# Tuning a helical minibinder against a Bacillaceae SMI1/KNR4 family protein

Target, an SMI1/KNR4 family protein from Bacillaceae: MIHNGQRDEYIAVIENYTLLSLEEILYTWQTLKELLDGGEFEDFSEIEPIGPVKKEFWWNPRWISIATNGGGDDICIDLDPDEGGKIGKIITFWHDWEQREVIADSLEEWITATISHTDH

Starting binder, 85 residues: QNSLKKFLLKFLQIFGSGDEDETAKEFKKMAKNIFKEMADDDDDDDEEEKENIEEMMEPFEILFEVLKGEMEKLEEIYEKLLANQ

Computed backbone of the complex, before any changes:
Amino acid sequence: MIHNGQRDEYIAVIENYTLLSLEEILYTWQTLKELLDGGEFEDFSEIEPIGPVKKEFWWNPRWISIATNGGGDDICIDLDPDEGGKIGKIITFWHDWEQREVIADSLEEWITATISHTDH
Amino acid sequence: QNSLKKFLLKFLQIFGSGDEDETAKEFKKMAKNIFKEMADDDDDDDEEEKENIEEMMEPFEILFEVLKGEMEKLEEIYEKLLANQ
């Protein structure tokens, strides 16, 4: 029953990240879309996925950021998974690093794991 | 945990067991206002701006459908968080 990460990893992500309101989700997406449309991702190498995340995107408009550290590193819902992946799974996004990792298969799984680590 | 409750409450207010048509309208209105600020407030090409905004909305419409599929579980999690305060 081990899904994609350690419990300590989930806690560290939450502690360093602020969950976004819906308005903030829209603003974050807008910012990334502006960078994409301006060609800011064209010079980046292929990503290095851990799990079924499509390789051809440095940032995919179908990755919706739901948490951020304020510096462009986000936790996203992946709506365009690679083969075998689940639509709605949770992935990491780093603005200046190529790793993209599946950390949960759904928002519900991610939230449940986070509660388990923080409810002492 | 307050951030988690706040996040879940927002999802439940938008996607929960309520008037789904009214919830979708509110979300779409919020997104259009935000994306319109990006597009330029002085824009006189309303039809072209409309098409651009609809394209920007597409991922969020997919998100809405995915989250509607999770809503029963997310509602249960939220109720557990309220019960444990």

The site is largely hydrophobic. Binder helix 1 lies against target L19, L22, L107, I111 and I115. Helix 2 follows the target helix carrying L26, Y27, W29 and Q30. Helix 3 crosses target I64, I77 and L79, with the charged R62 and E108 alongside.

Every structure and binding effect described here is a computational prediction rather than a measurement. Each trial is compared with the parent, meaning the best design up to that point.

## Around target L26, W29 and I64

Trial 1. With A31L/L67N in place, the binder is predicted to underperform the parent. L31 touches target L26 just as alanine does, but binder F27 and M30 lose their contacts with that leucine, possibly through crowding. N67 puts a polar amide near target L107, where L67 sits at the fringe of the interface. Either change could be responsible, and both are dropped.

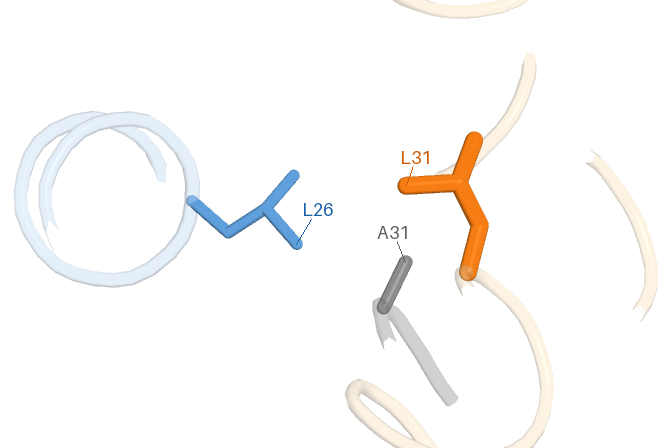
A31L beside target L26, with the old side chain gray, the new one orange and target residues blue, as in all the close-ups. The close-ups each come from a single predicted structure, whose polar contacts are dashed; the text goes by what most predictions agree on, which may be fewer bonds.

Trial 2. If M56Q/L63S is introduced, the computed verdict is weaker binding. M56 rests against target W29, which Q56 only grazes. L63 covers target I77 and L79, whereas the short S63 contacts I64 instead. Both changes put polar groups against greasy surface, a likely reason for the loss.

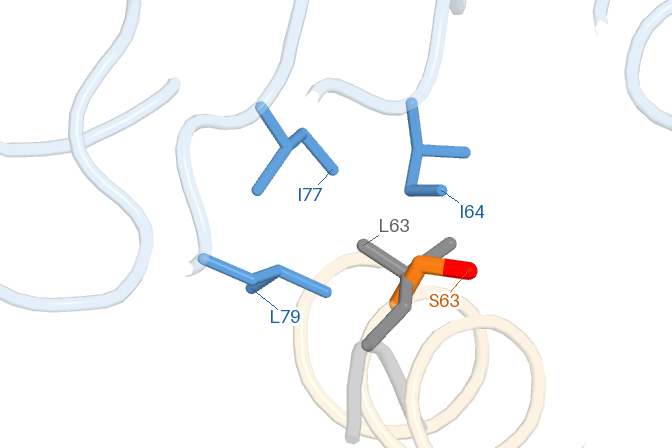
L63S with target I64, I77 and L79.

Trial 3. If the binder takes on A24E/F35V, its engagement with the target is predicted to improve. Position 24 makes no lasting target contact either way. F35 spans target L26, W29 and Q30, while valine keeps only W29. In helix 1, however, F7 gains target W110 and K10 hydrogen-bonds to the backbone of target L19. Removing the bulky ring may let the binder settle differently. Both changes carry forward.

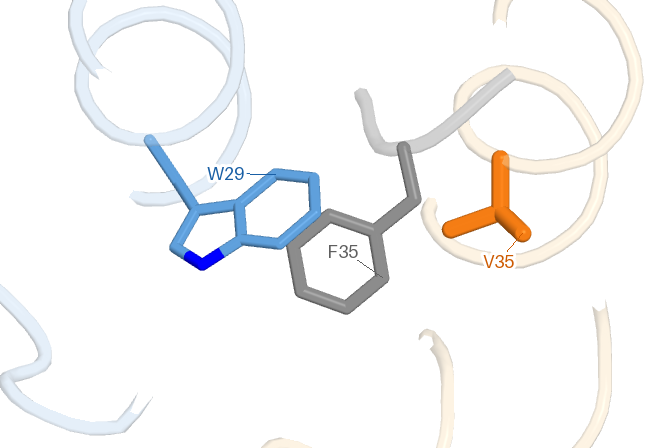
F35V near target W29, with the old binder laid onto the new pose.

## Helix 1 and the middle of helix 3

Trial 4. Judged against the new parent, S3L/L4K/F60V gives diminished predicted binding. L3 finds no steady partner. K4 hydrogen-bonds to the backbone of target I115 but gives up the leucine's contacts with I111 and T114. F60 reaches target L26, W29 and I64, while V60 merely brushes L26. The new hydrogen bond seems a poor trade for that much nonpolar contact.

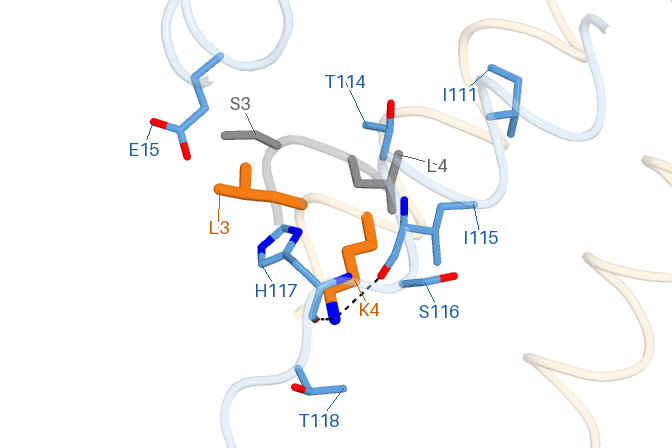
S3L/L4K near target E15, I111, T114 and I115.

Trial 5. With L63Q/L74A in place, the binder is predicted to fall far behind the parent. In the parent, L63 contacts target I64, and L74 sits against target L107, E108 and I111. The variant has no reliable placement, so its contacts cannot be read. Making one leucine polar and truncating the other plausibly loosens helix 3 at both spots.

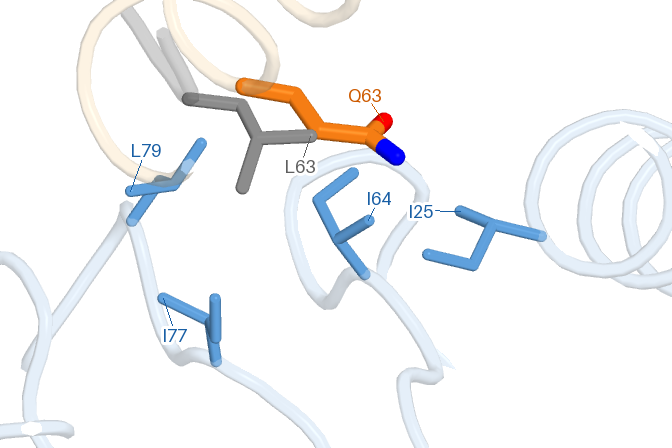
L63Q with target I25, I64, I77 and L79.

Trial 6. If F7Y/K10A/E58S is introduced, the forecast is impaired binding. F7 lies among target L19, W110 and I111, but tyrosine retains only L19, perhaps because its hydroxyl is awkward in nonpolar surroundings. A10 loses the lysine's contact and backbone hydrogen bond with target L19, and S58 loses the salt bridge to target R62. Each change removes something, so the blame cannot be divided.

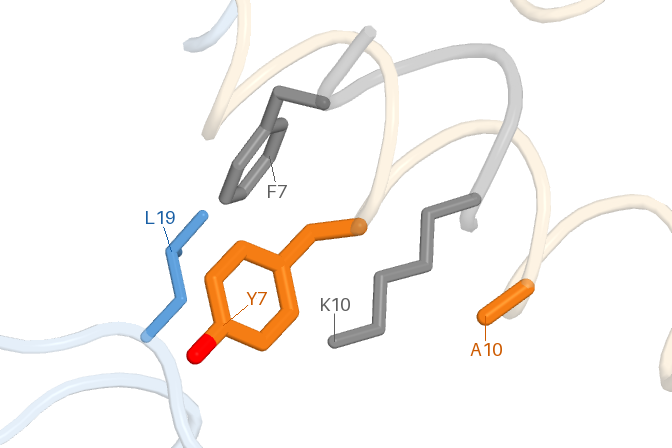
F7Y/K10A near target L19, with the old binder laid onto the new pose.

Trial 7. If the binder takes on F7Y/F27Y/A31M, its modelled engagement weakens. Y7 again holds only target L19. Y27 keeps target L22 but loses I25 and L26, and M31 has the same partner as alanine, target L26. Binder K10 and F11 also let go of target L19. The repeated pattern at position 7 suggests that phenylalanine fits better, although the tyrosine is never tested alone.

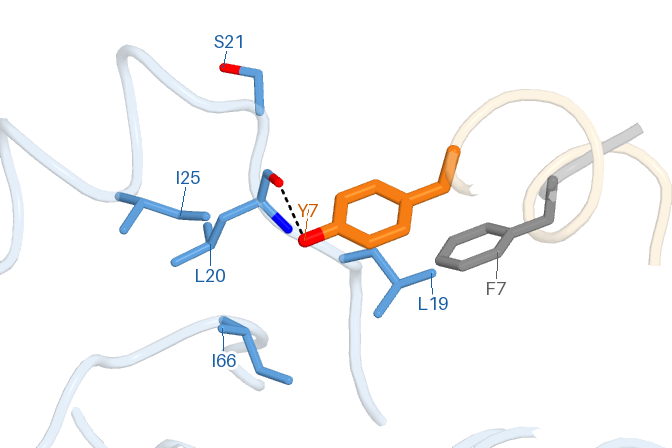
F7Y with target L19, L20, S21, I25 and I66, the old binder laid onto the new pose.

Trial 8. Judged against the parent, Q1S/L4V/I62E confers improved predicted binding. Q1 only skims target T118 and H120, whereas the backbone of S1 hydrogen-bonds to T118. V4 gives up target I111 but keeps T114 and I115. Position 62 exchanges a nonpolar contact with target L79 for a salt bridge to R62. An acid beside that arginine makes chemical sense, though the credit belongs to the set, and all three carry forward.

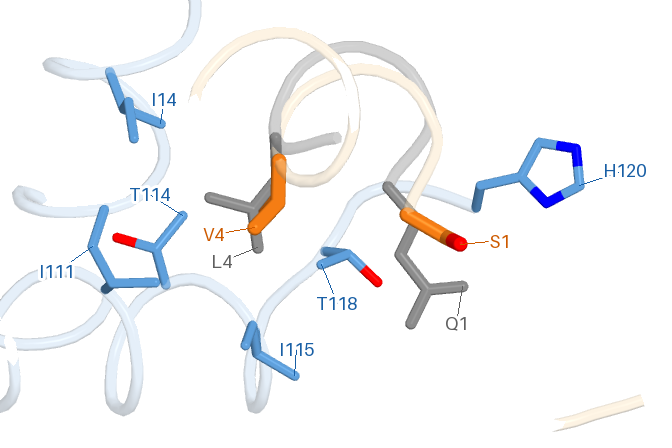
Q1S/L4V near target I111, T114, I115, T118 and H120.

## Target L19 and the helix 2 face

Trial 9. With F11L/F27L in place, the binder is predicted to outperform the parent. L11 keeps target L19 and trades L107 for I111. L27 contacts only target L26, where the ring also reaches L22 and I25. Elsewhere, binder F15 gains target I66, and M38 gains Y27 and T31. Smaller side chains that remain hydrophobic may give their neighbours room to seat. Both changes join the parent.

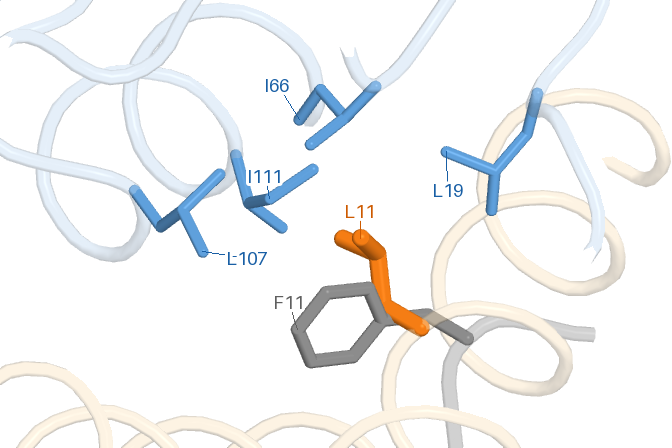
F11L among target L19, I66, L107 and I111.

Trial 10. If M38E/L63H is introduced, the computed verdict is a large loss of binding. The parent's M38 stretches along target Y27, Q30, T31 and E34, and L63 covers target I64, I77 and L79. No trustworthy pose emerges for the variant. Glutamate could be repelled by target E34, and histidine is a polar ring in a hydrocarbon patch. Every replacement of L63 tried is polar and belongs to a losing design, though always with a second change.

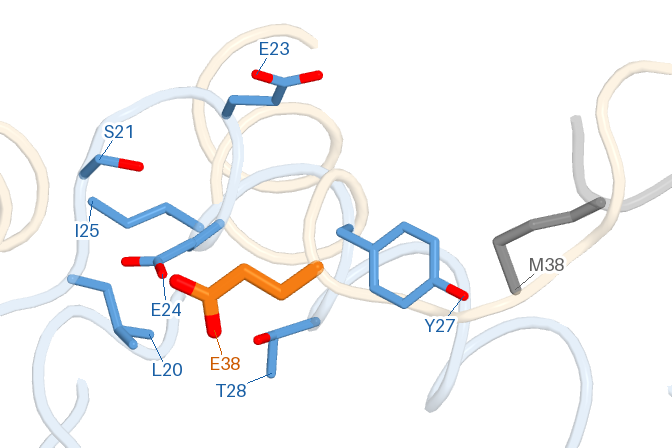
M38E near target E23, E24, Y27 and T28, with the variant laid onto the earlier design's pose.

Trial 11. If the binder takes on L11F/E22P/A31V, its engagement is expected to suffer. F11 swings back from target I111 to L107, and binder F15 loses target I66, reversing part of trial 9. V31 makes fuller contact with target L26 than alanine does. Position 22 has no steady target partner, but proline lacks a backbone NH and could disturb helix 2.

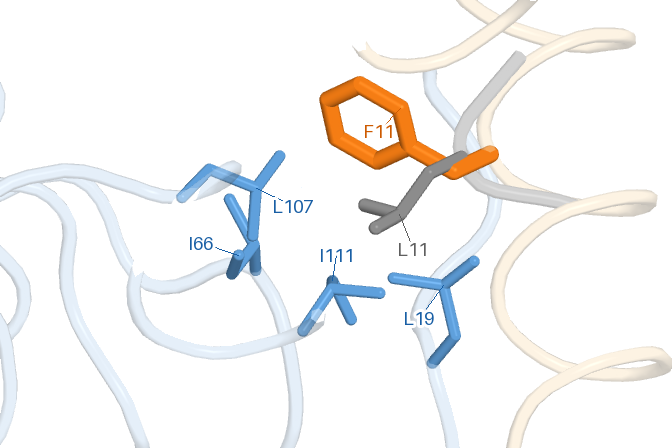
L11F among target L19, I66, L107 and I111.

Trial 12. Judged against the parent, L27M/A31V leaves predicted binding about the same. M27 adds target L22 to its contact with L26, and V31 closes on L26. Meanwhile binder V4 loses target T114 and M38 loses T31, so gains and losses may cancel. The parent stays.

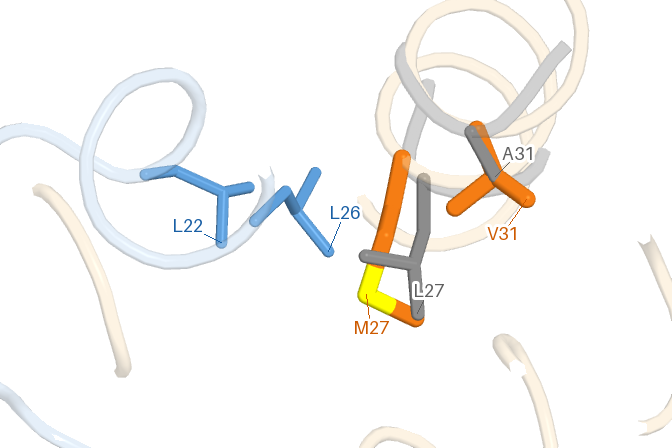
L27M/A31V against target L22 and L26.

Trial 13. With M30L/A31V in place, the binder roughly matches the parent in the prediction. L30 keeps target L22 and E23 and adds L26, which V31 also meets. The same contacts with target T114 and T31 disappear, and neither change is kept. Since A31V is tolerated in both pairings, the loss in trial 11 more likely comes from L11F or E22P.

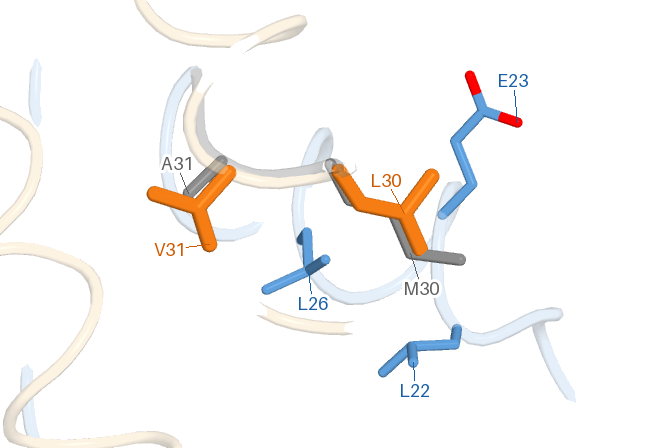
M30L/A31V against target L22, E23 and L26.

## Target L107, E108 and the neighbouring nonpolar surface

Trial 14. If L11G/E37I/E70H is introduced, the forecast is severely impaired binding. Glycine loses target I111 and hardly reaches L19, and it also favors helices poorly. I37 loses the glutamate's faint contact with target Y27. E70 hydrogen-bonds to the backbone of target E108, despite their like charges. H70 removes that charge pairing and still hydrogen-bonds to E108, so the missing leucine is the more obvious suspect.

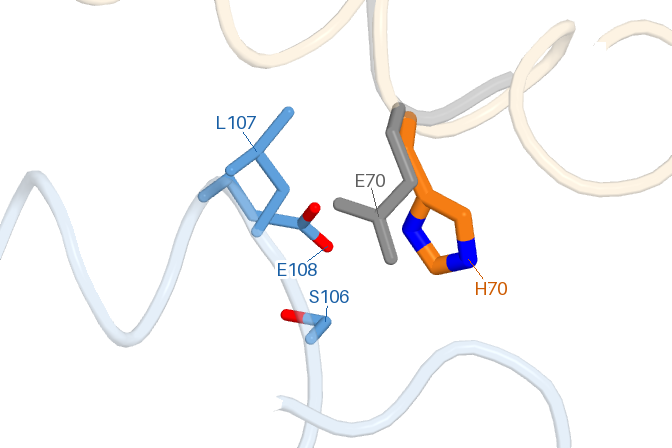
E70H beside target S106, L107 and E108.

Trial 15. If the binder takes on M56N/V66K, its predicted engagement drops sharply. M56 lies across target L26, W29 and Q30, while the shorter, polar N56 only brushes W29 and K33. V66 fits against target L79 and I87, but lysine leaves both for G88. As in trial 2, an amide seems unable to replace methionine against the tryptophan, and here another hydrophobic contact goes with it.

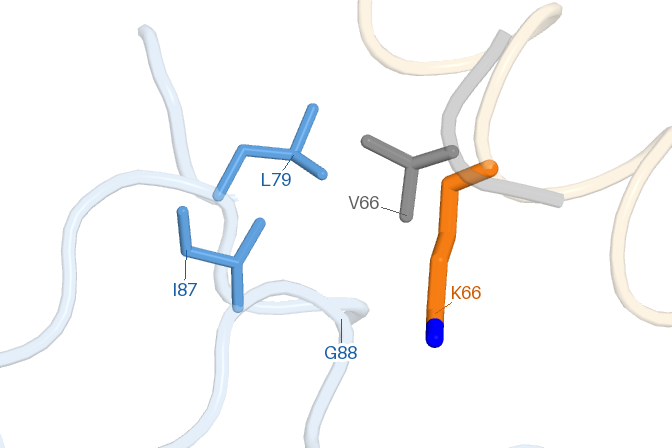
V66K with target L79, I87 and G88.

Trial 16. Judged against the parent, L27M/K80R makes no real difference to computed binding. M27 shifts from target L26 to L22, while binder M30 picks up L26, so that leucine stays covered. Position 80 keeps its positive charge and has no steady target contact in either form. The parent is retained.

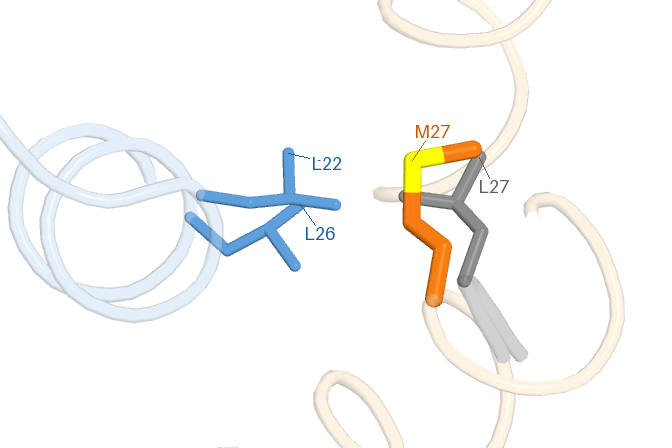
L27M beside target L22 and L26.

Trial 17. With L11K/F15L in place, the binder is predicted to do far worse than the parent. K11 loses target L19 and I111, and L15 loses target I25 and I66. Binder V4 also comes off target T114 and I115, and F7 off W110. A charge in this nonpolar patch, together with a smaller neighbour, appears to unseat much of helix 1.

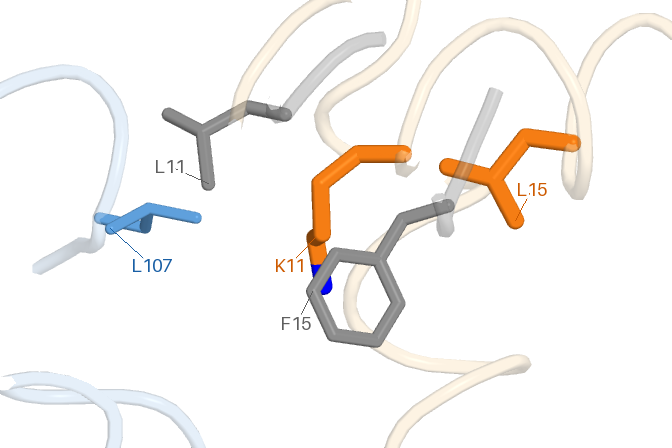
L11K/F15L near target L107, with the old binder laid onto the new pose.

## The whole interface

The best design is the one from trial 9, carrying Q1S/L4V/F11L/A24E/F27L/F35V/I62E. It is predicted to bind far better than the start, with a confidently modelled interface.

Final binder: SNSVKKFLLKLLQIFGSGDEDETEKELKKMAKNIVKEMADDDDDDDEEEKENIEEMMEPFEELFEVLKGEMEKLEEIYEKLLANQ

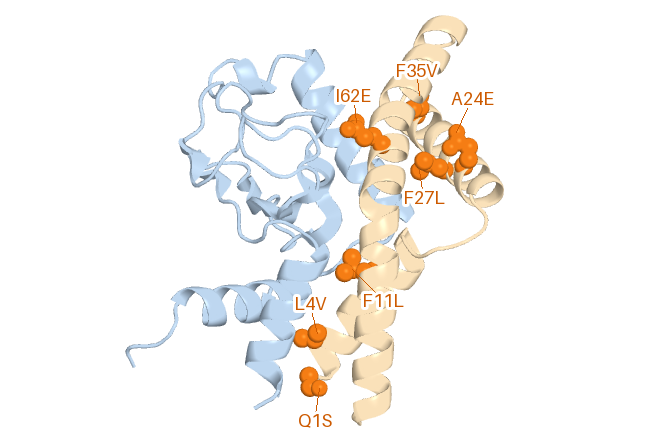
The final complex, with the target pale blue, the binder pale orange and side chains that differ from the start as orange spheres.

The predictions favor a broad hydrophobic face with side chains sized to fit, bearing in mind that every trial combines changes. On helix 1, that means valine at 4 against target T114 and I115, phenylalanine at 7 against W110, leucine at 11 between L19 and I111, and phenylalanine at 15 reaching I25 and I66. On helix 2, M38 lines target Y27 through E34 and the best design has a small valine at 35. Leucine or methionine serves at 27 and 30, and alanine or valine at 31.

On helix 3, the predictions favor M56 and F60 over target L26 and W29, L63 and V66 over the patch around target L79, and L74 against target L107 and I111. Charged partners suit the rim, where binder E55, E62 and K73 pair with target K33, R62 and E108 respectively.

The changes to avoid, going by the models, are polar or charged residues at binder positions 11, 56, 63 and 66, an acid at 38, tyrosine at 7, and deep truncations at 11, 60 or 74.